The target is a response regulator from Actinoplanes.

Target sequence: MADILVAENVLDLQDVLRRLFQRARHEVRVTGNGTDTLEQALEQAPDLLVMNPALPEIDGLEVCRRLRADLRTRDVPILILSVHQYPAEKDAARQAGADEYLGKPFHPAELLSRARVLLARNTG

Starting nanobody (VHH), numbered sequentially along the chain: EVQLVESGGGLVQAGGSLRLSCAASGSTSNSLVMRWYRQAPGKQRELVASISIFGELNYVDSVKGRFTISRDNAENTLYLQMNSLKPEDTAVYYCWDLGLSLSSDDYWGQGTQVTVSS

Co-folded model of the target and the binder:
Amino acid sequence: MADILVAENVLDLQDVLRRLFQRARHEVRVTGNGTDTLEQALEQAPDLLVMNPALPEIDGLEVCRRLRADLRTRDVPILILSVHQYPAEKDAARQAGADEYLGKPFHPAELLSRARVLLARNTG
Amino acid sequence: EVQLVESGGGLVQAGGSLRLSCAASGSTSNSLVMRWYRQAPGKQRELVASISIFGELNYVDSVKGRFTISRDNAENTLYLQMNSLKPEDTAVYYCWDLGLSLSSDDYWGQGTQVTVSS
Repeated sequence: MADILVAENVLDLQDVLRRLFQRARHEVRVTGNGTDTLEQALEQAPDLLVMNPALPEIDGLEVCRRLRADLRTRDVPILILSVHQYPAEKDAARQAGADEYLGKPFHPAELLSRARVLLARNTG
Repeated sequence: EVQLVESGGGLVQAGGSLRLSCAASGSTSNSLVMRWYRQAPGKQRELVASISIFGELNYVDSVKGRFTISRDNAENTLYLQMNSLKPEDTAVYYCWDLGLSLSSDDYWGQGTQVTVSS
């Protein structure tokens, strides 16, 4: 149904995220660092980016800024998944262009629900 | 703080069986992947078995056919059924949880000792 890009460097979690969205009938691409995330998003804009802000190479907030600066990707919904829940970090993510911020650990149903809301923005 | 508590170990003769249990002493809401590891004296901690939220089971070759990992979803308790035990299975057994490993610096429990005598 949708094309979801998952940017997560912890392989166990990357696999869980990929499979959660695949079982929800989405097509999923996975990346493990900011460089590959930027490359894949710019080559084909995903319908949703789910991203660890602490990616190797190019960090996730910088990925957000670059995607917002490019016409091909500036409207891509971005959901940040982070172990940090401090207000300053949530604010920094929002300022970089993220649309949602969800903590780790997370409930799978909550992740899927927030992703569904973000995906629906492009149909209304 | 959430801690993992392993139990069910003991001394058993070769060929015998044991059932290990692991429970969390707190919130258990994020058991996406759970595993058993073991550590023999003087060796590094090694993976034994893994179970995912999707029901997939993985085992190290040396225990396939002898050990069975399972989880009680209602109680969120992890089990390891160990059959046909061998002296080389002697180790401290630890459970592991993906969610705790991501969010806590101290996510290992004390483990439970398994000793298999010949």

All structures and binding effects here are computed estimates, and none has been tested experimentally.

The first step makes two CDR3 substitutions, L102D and S103D. L102 rests against target V10 and L13, while S103 has no stable contact. The variant ranks far worse than the starting design, which remains the reference (the best design so far). No reliable binding pose emerges. Placing a carboxylate against two aliphatic side chains is probably costly, though D103 may share the blame.

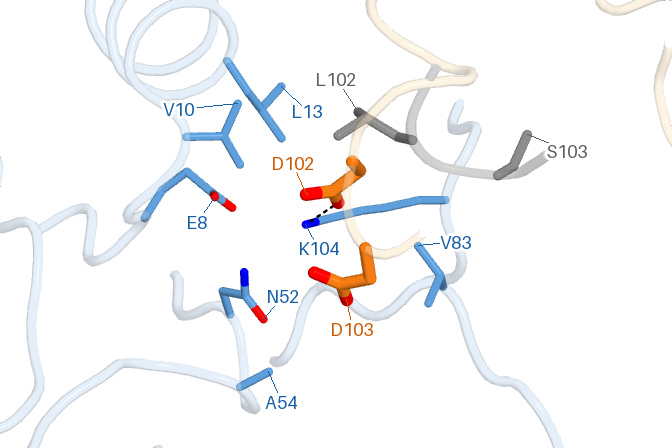
L102D and S103D near target V10, L13 and K104, with old side chains in gray, new ones in orange and target residues in blue. Dashes in these pictures mark polar contacts in a single prediction; some don't hold up in repeat predictions, and the text doesn't count them.

Next is L32Y in CDR1, where the leucine touches target V16 and P108. This is predicted to improve binding and becomes the reference. The tyrosine keeps both contacts, adds target P105 and F106, and hydrogen bonds to the F106 backbone, although binder L102 loses target V10. The larger ring likely helps by spanning helix and loop while its hydroxyl finds a polar partner.

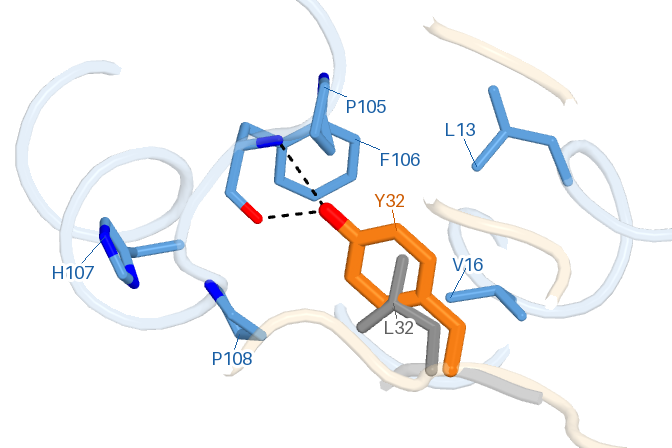
L32Y beside target V16, P105, F106 and P108.

In CDR2, I53M comes with E56D. I53 only grazes target P108, and E56 forms a salt bridge with target R19. The pair ranks better, and both are carried forward. M53 settles against target L20 and P108, while D56 keeps the salt bridge. The longer, unbranched methionine plausibly reaches a hydrophobic patch that isoleucine misses, but this step does not separate the two substitutions.

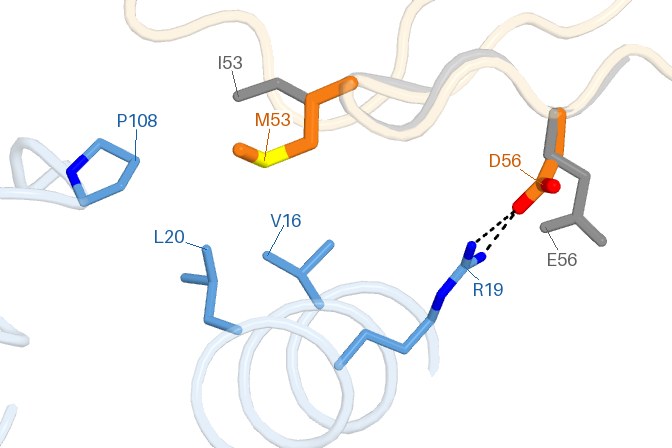
I53M and E56D with target R19, L20 and P108.

S52N and G99S alter two marginal positions: S52 brushes target R19, and G99 brushes target P105. Predicted binding is essentially unchanged, so neither is kept. N52 stays marginal, S99 sits against P105, and binder F54 and L98 pick up target V16 and L13, respectively. These extra contacts bring no evident benefit.

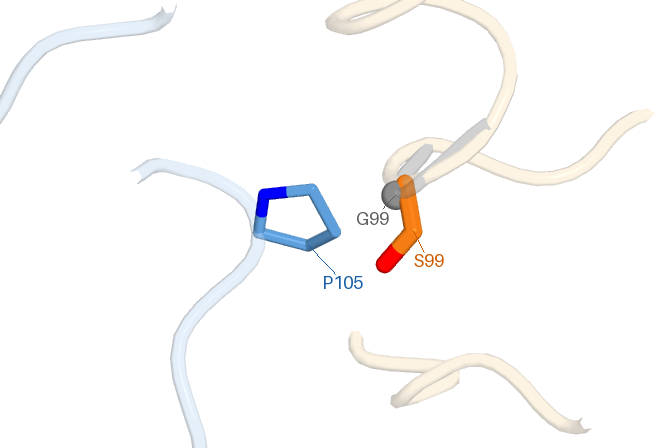
G99S next to target P105.

M53V on its own replaces the methionine lying against target L20 and P108. It ranks far worse. Valine makes no lasting contact with the target, which supports the idea that position 53 needs reach. Both β-branched residues tried here are hydrophobic, yet neither engages the patch as methionine does.

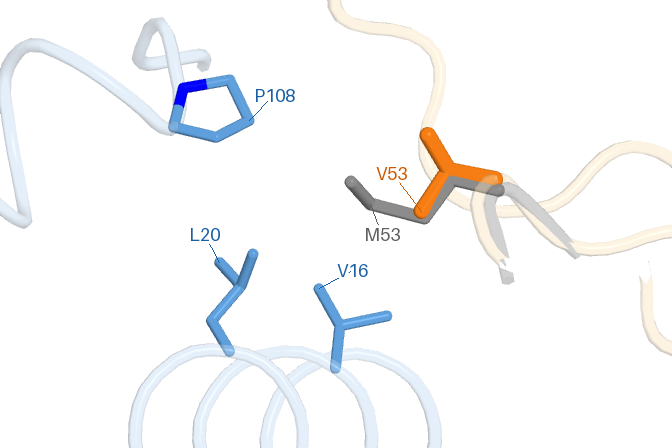
M53V near target V16, L20 and P108.

The next step combines S52Y, D56E and S103V. S52 skims target R19, D56 pairs with that arginine, and S103 lightly touches target K104 and P105. Predicted binding is greatly reduced. Y52 hydrogen bonds to target D15 and leans on R19, E56 keeps the salt bridge, V103 stays peripheral, and binder W96 gains target D12. However, binder F54 loses R19, so the tyrosine may be displacing a more useful contact, though its effect is not isolated.

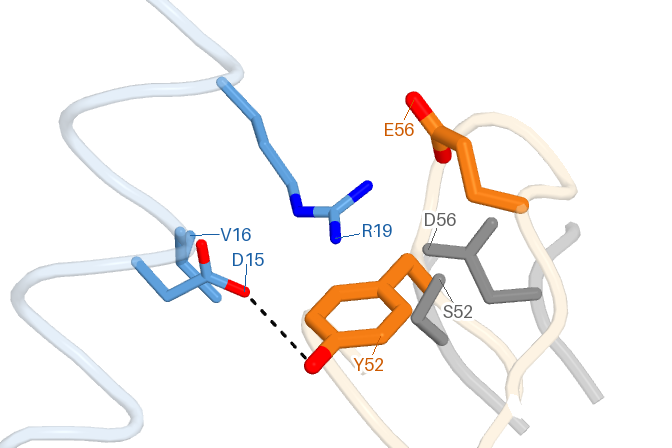
S52Y and D56E with target D15, V16 and R19.

F54I, D56E and L98M are tried together. F54 covers target R19, L20 and R23, D56 bridges to R19, and L98 touches target D12. The variant ranks far worse and cannot be placed on the target with confidence. Losing the broad aromatic face against the helix is a reasonable suspect, but either of the other substitutions could contribute.

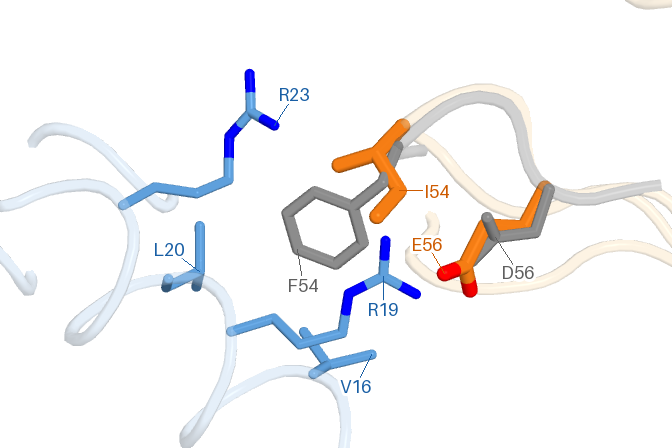
F54I and D56E near target R19, L20 and R23, with the variant overlaid on the reference pose.

Y32F, F54P and L102V span all three CDRs. Y32 contacts target V16, P105, F106 and P108, F54 lies over target R19, L20 and R23, and L102 meets target L13. The combination is predicted to impair binding severely and gives no dependable pose. It removes a hydroxyl, an aromatic ring and some aliphatic reach at once, and proline may also distort CDR2.

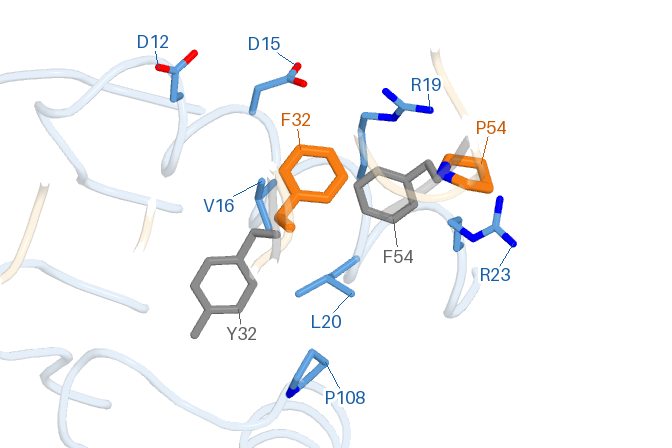
Y32F and F54P superimposed on the reference pose, near target V16, R19, L20, R23 and P108.

Then come R35N, L102V and S103N. R35 forms a salt bridge with target D12, L102 touches target L13, and S103 skims target K104 and P105. This ranks far worse. N35 has no stable partner, V102 contacts K104 instead of L13, and N103 only grazes target V83, K104 and P105, while binder Y32 gains L13. The lost charge pair is a likely cause, possibly compounded by the shorter residue at 102.

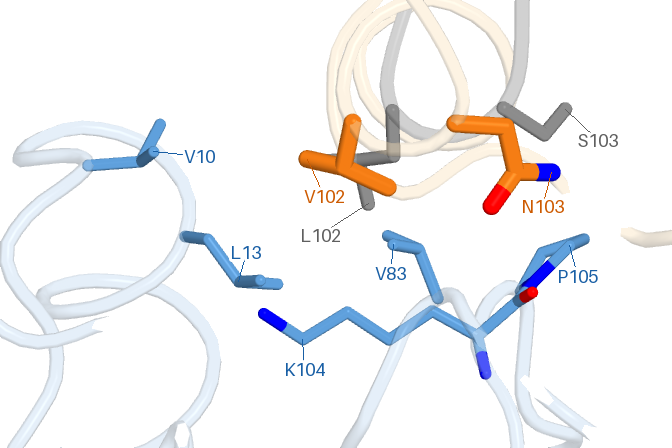
L102V and S103N among target L13, V83, K104 and P105.

N30I and G99M change two neighbors of target P105, which N30 rests on and G99 hardly reaches. Predicted binding is reduced. I30 shifts to target F106 and H107, and M99 takes up P105. Binder Y32 loses P105, L102 trades target L13 for V10, and F54 and L98 gain target V16 and L13, respectively. The methionine may crowd Y32, but so much changes that the cause is uncertain.

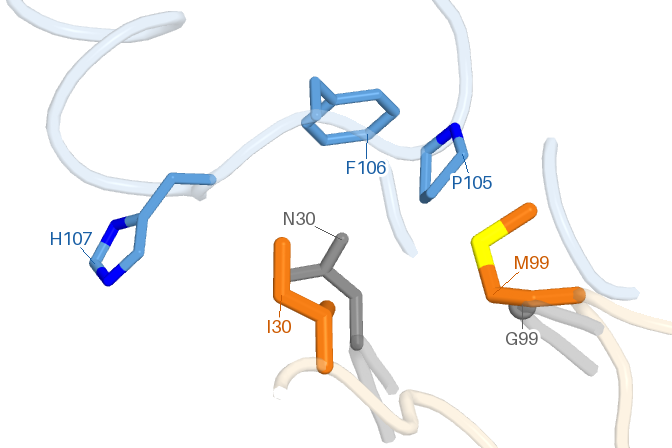
N30I and G99M along target P105, F106 and H107.

V33I is paired with S101A. V33 makes a glancing contact with target V16, and S101 has no consistent partner. The result ranks about the same, and the reference stays. I33 now lies against target D12 and V16, while A101 remains unengaged. There seems to be room for the extra methyl group at 33, without a clear payoff.

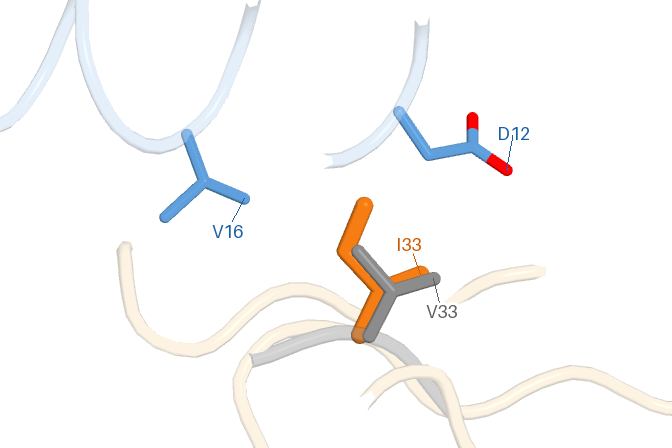
V33I beside target D12 and V16.

Y32L, S52N and G99P follow. Y32 links target V16 to the loop around F106, whereas S52 and G99 only brush target R19 and P105, respectively. Predicted binding falls sharply, with no trustworthy pose. Going back to leucine undoes an earlier gain, and proline in place of glycine could strain CDR3. S52N is a weaker suspect because it is tolerated alongside G99S.

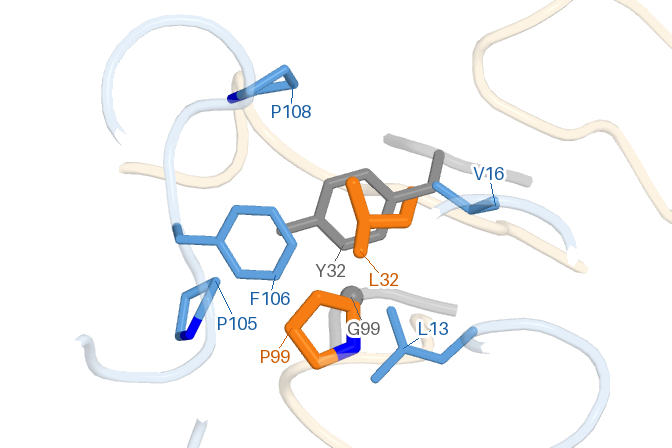
Y32L and G99P near target V16, P105, F106 and P108.

S103Q alone lengthens a residue on the fringe of target K104 and P105. Predicted binding is about the same, so serine is retained. The glutamine makes fuller contact with P105, but at the edge of the interface this apparently adds little.

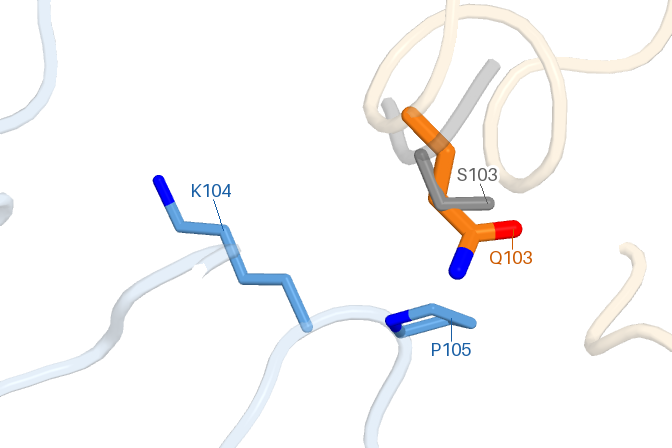
S103Q with target K104 and P105.

Another step brings Y32V, R35K and D56Q. Y32 hydrogen bonds to the target F106 backbone, while R35 and D56 form the salt bridges to target D12 and R19. The variant ranks far worse, and its binding pose is unresolved. Valine cannot make that side-chain hydrogen bond, glutamine has no charge, and lysine lacks arginine's forked geometry. Any of these could matter.

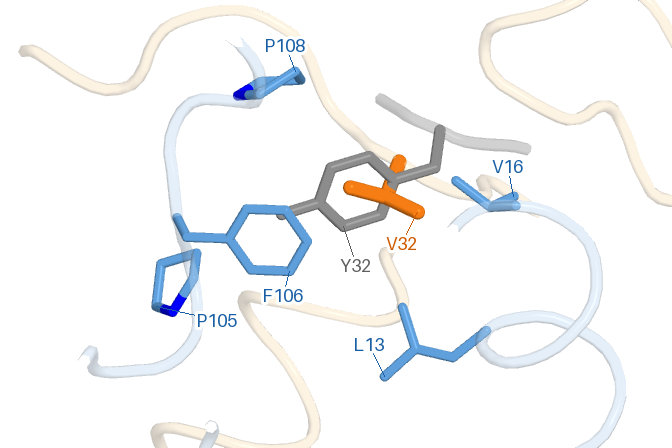
Y32V near target V16, P105, F106 and P108.

N30S and Y32F both trim CDR1. N30 sits on target P105, and Y32 touches target V16, P105, F106 and P108. The pair is predicted to impair binding. S30 only grazes P108, while F32 contacts target L13, V16, F106 and P108 but loses P105 and the hydrogen bond. That suggests the hydroxyl is useful, although N30S may account for some or all of the drop.

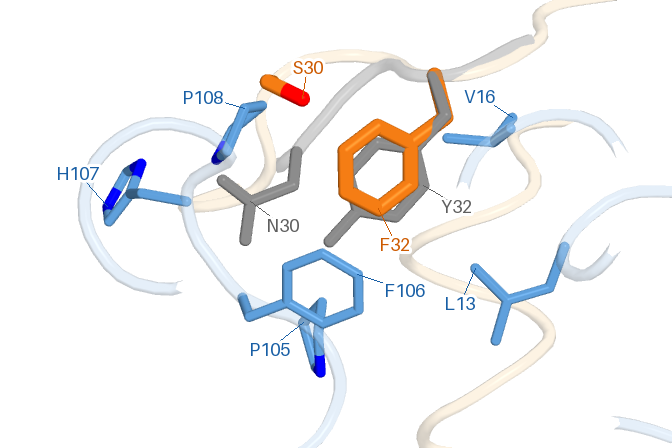
Y32F and N30S with target L13, V16 and P105 through P108.

L98N replaces the CDR3 leucine that lies against target D12. It ranks far worse, with no convincing pose. Since this is a single substitution, position 98 is clearly sensitive. The leucine also touches target L13 in some models, so it probably supplies nonpolar packing on the helix that a polar amide cannot.

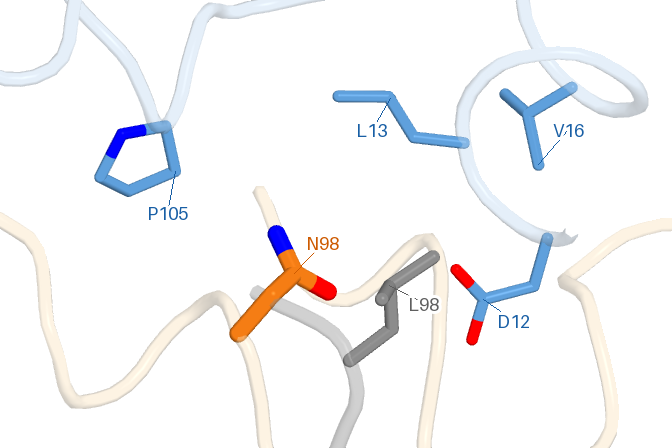
L98N near target D12, L13 and V16.

V33N and R35I change the light contact with target V16 and the salt bridge to target D12. Predicted binding is greatly reduced, and the complex cannot be modeled reliably. As with the other R35 variants, losing the arginine is a plausible cause, though a polar residue next to V16 could also hurt.

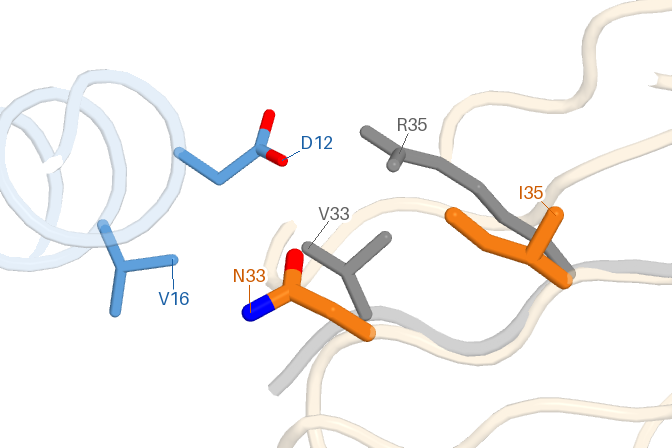
V33N and R35I near target D12 and V16, with the variant placed on the reference pose.

N30V, S31Y and V33I all fall in CDR1. N30 touches target P105, S31 has no stable contact, and V33 skims target V16. This ranks better and becomes the reference. V30 contacts target P105 and H107, I33 meets target D12 and V16, and Y31 finds no steady partner. Binder F54 gains V16, while Y32 loses target P108 and M53 loses target L20. Because V33I makes little difference alongside S101A, nonpolar packing by V30 is an appealing explanation, but no variant isolates it.

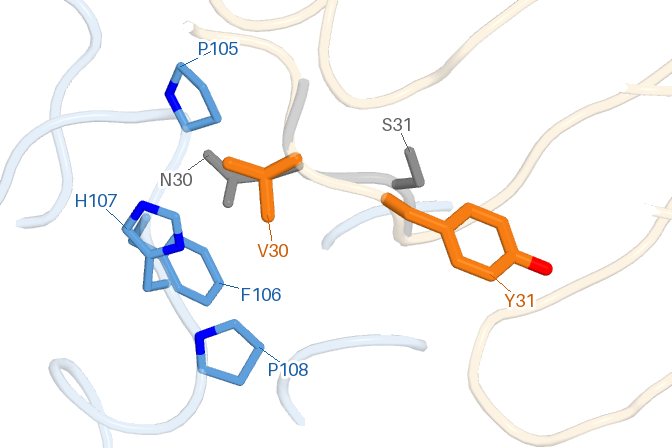
N30V and S31Y beside target P105, F106, H107 and P108.

That design is the best overall, carrying N30V, S31Y, L32Y, V33I, I53M and E56D. It ranks far better than the start, and its interface is predicted with confidence.

Final sequence: EVQLVESGGGLVQAGGSLRLSCAASGSTSVYYIMRWYRQAPGKQRELVASISMFGDLNYVDSVKGRFTISRDNAENTLYLQMNSLKPEDTAVYYCWDLGLSLSSDDYWGQGTQVTVSS

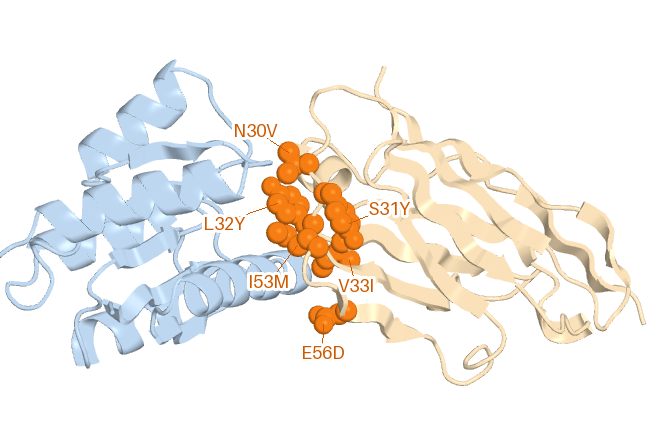
The whole final complex, with the target in pale blue, the binder in pale orange and side chains that differ from the start as orange spheres.

For this target, the predictions favor a binder that covers the hydrophobic surface from target L13, V16 and L20 across to P105, F106 and P108, while pairing with the charges on the helix. The clearest preferences are tyrosine at binder position 32, which packs and hydrogen bonds to the loop, a long hydrophobic residue such as methionine at 53, and leucine over a polar amide at 98.

Combined substitutions give less direct support for arginine at 35 opposite target D12, aspartate at 56 opposite target R19, an aromatic ring at 54 and leucine at 102. Valine at 30 and isoleucine at 33 fit the best design, while added contact from serine at 99 or glutamine at 103 brings no clear predicted gain. The predictions argue against shortening the hydrophobic anchors, breaking the salt bridges, putting acidic residues at 102 and 103, or introducing proline at 54 or 99.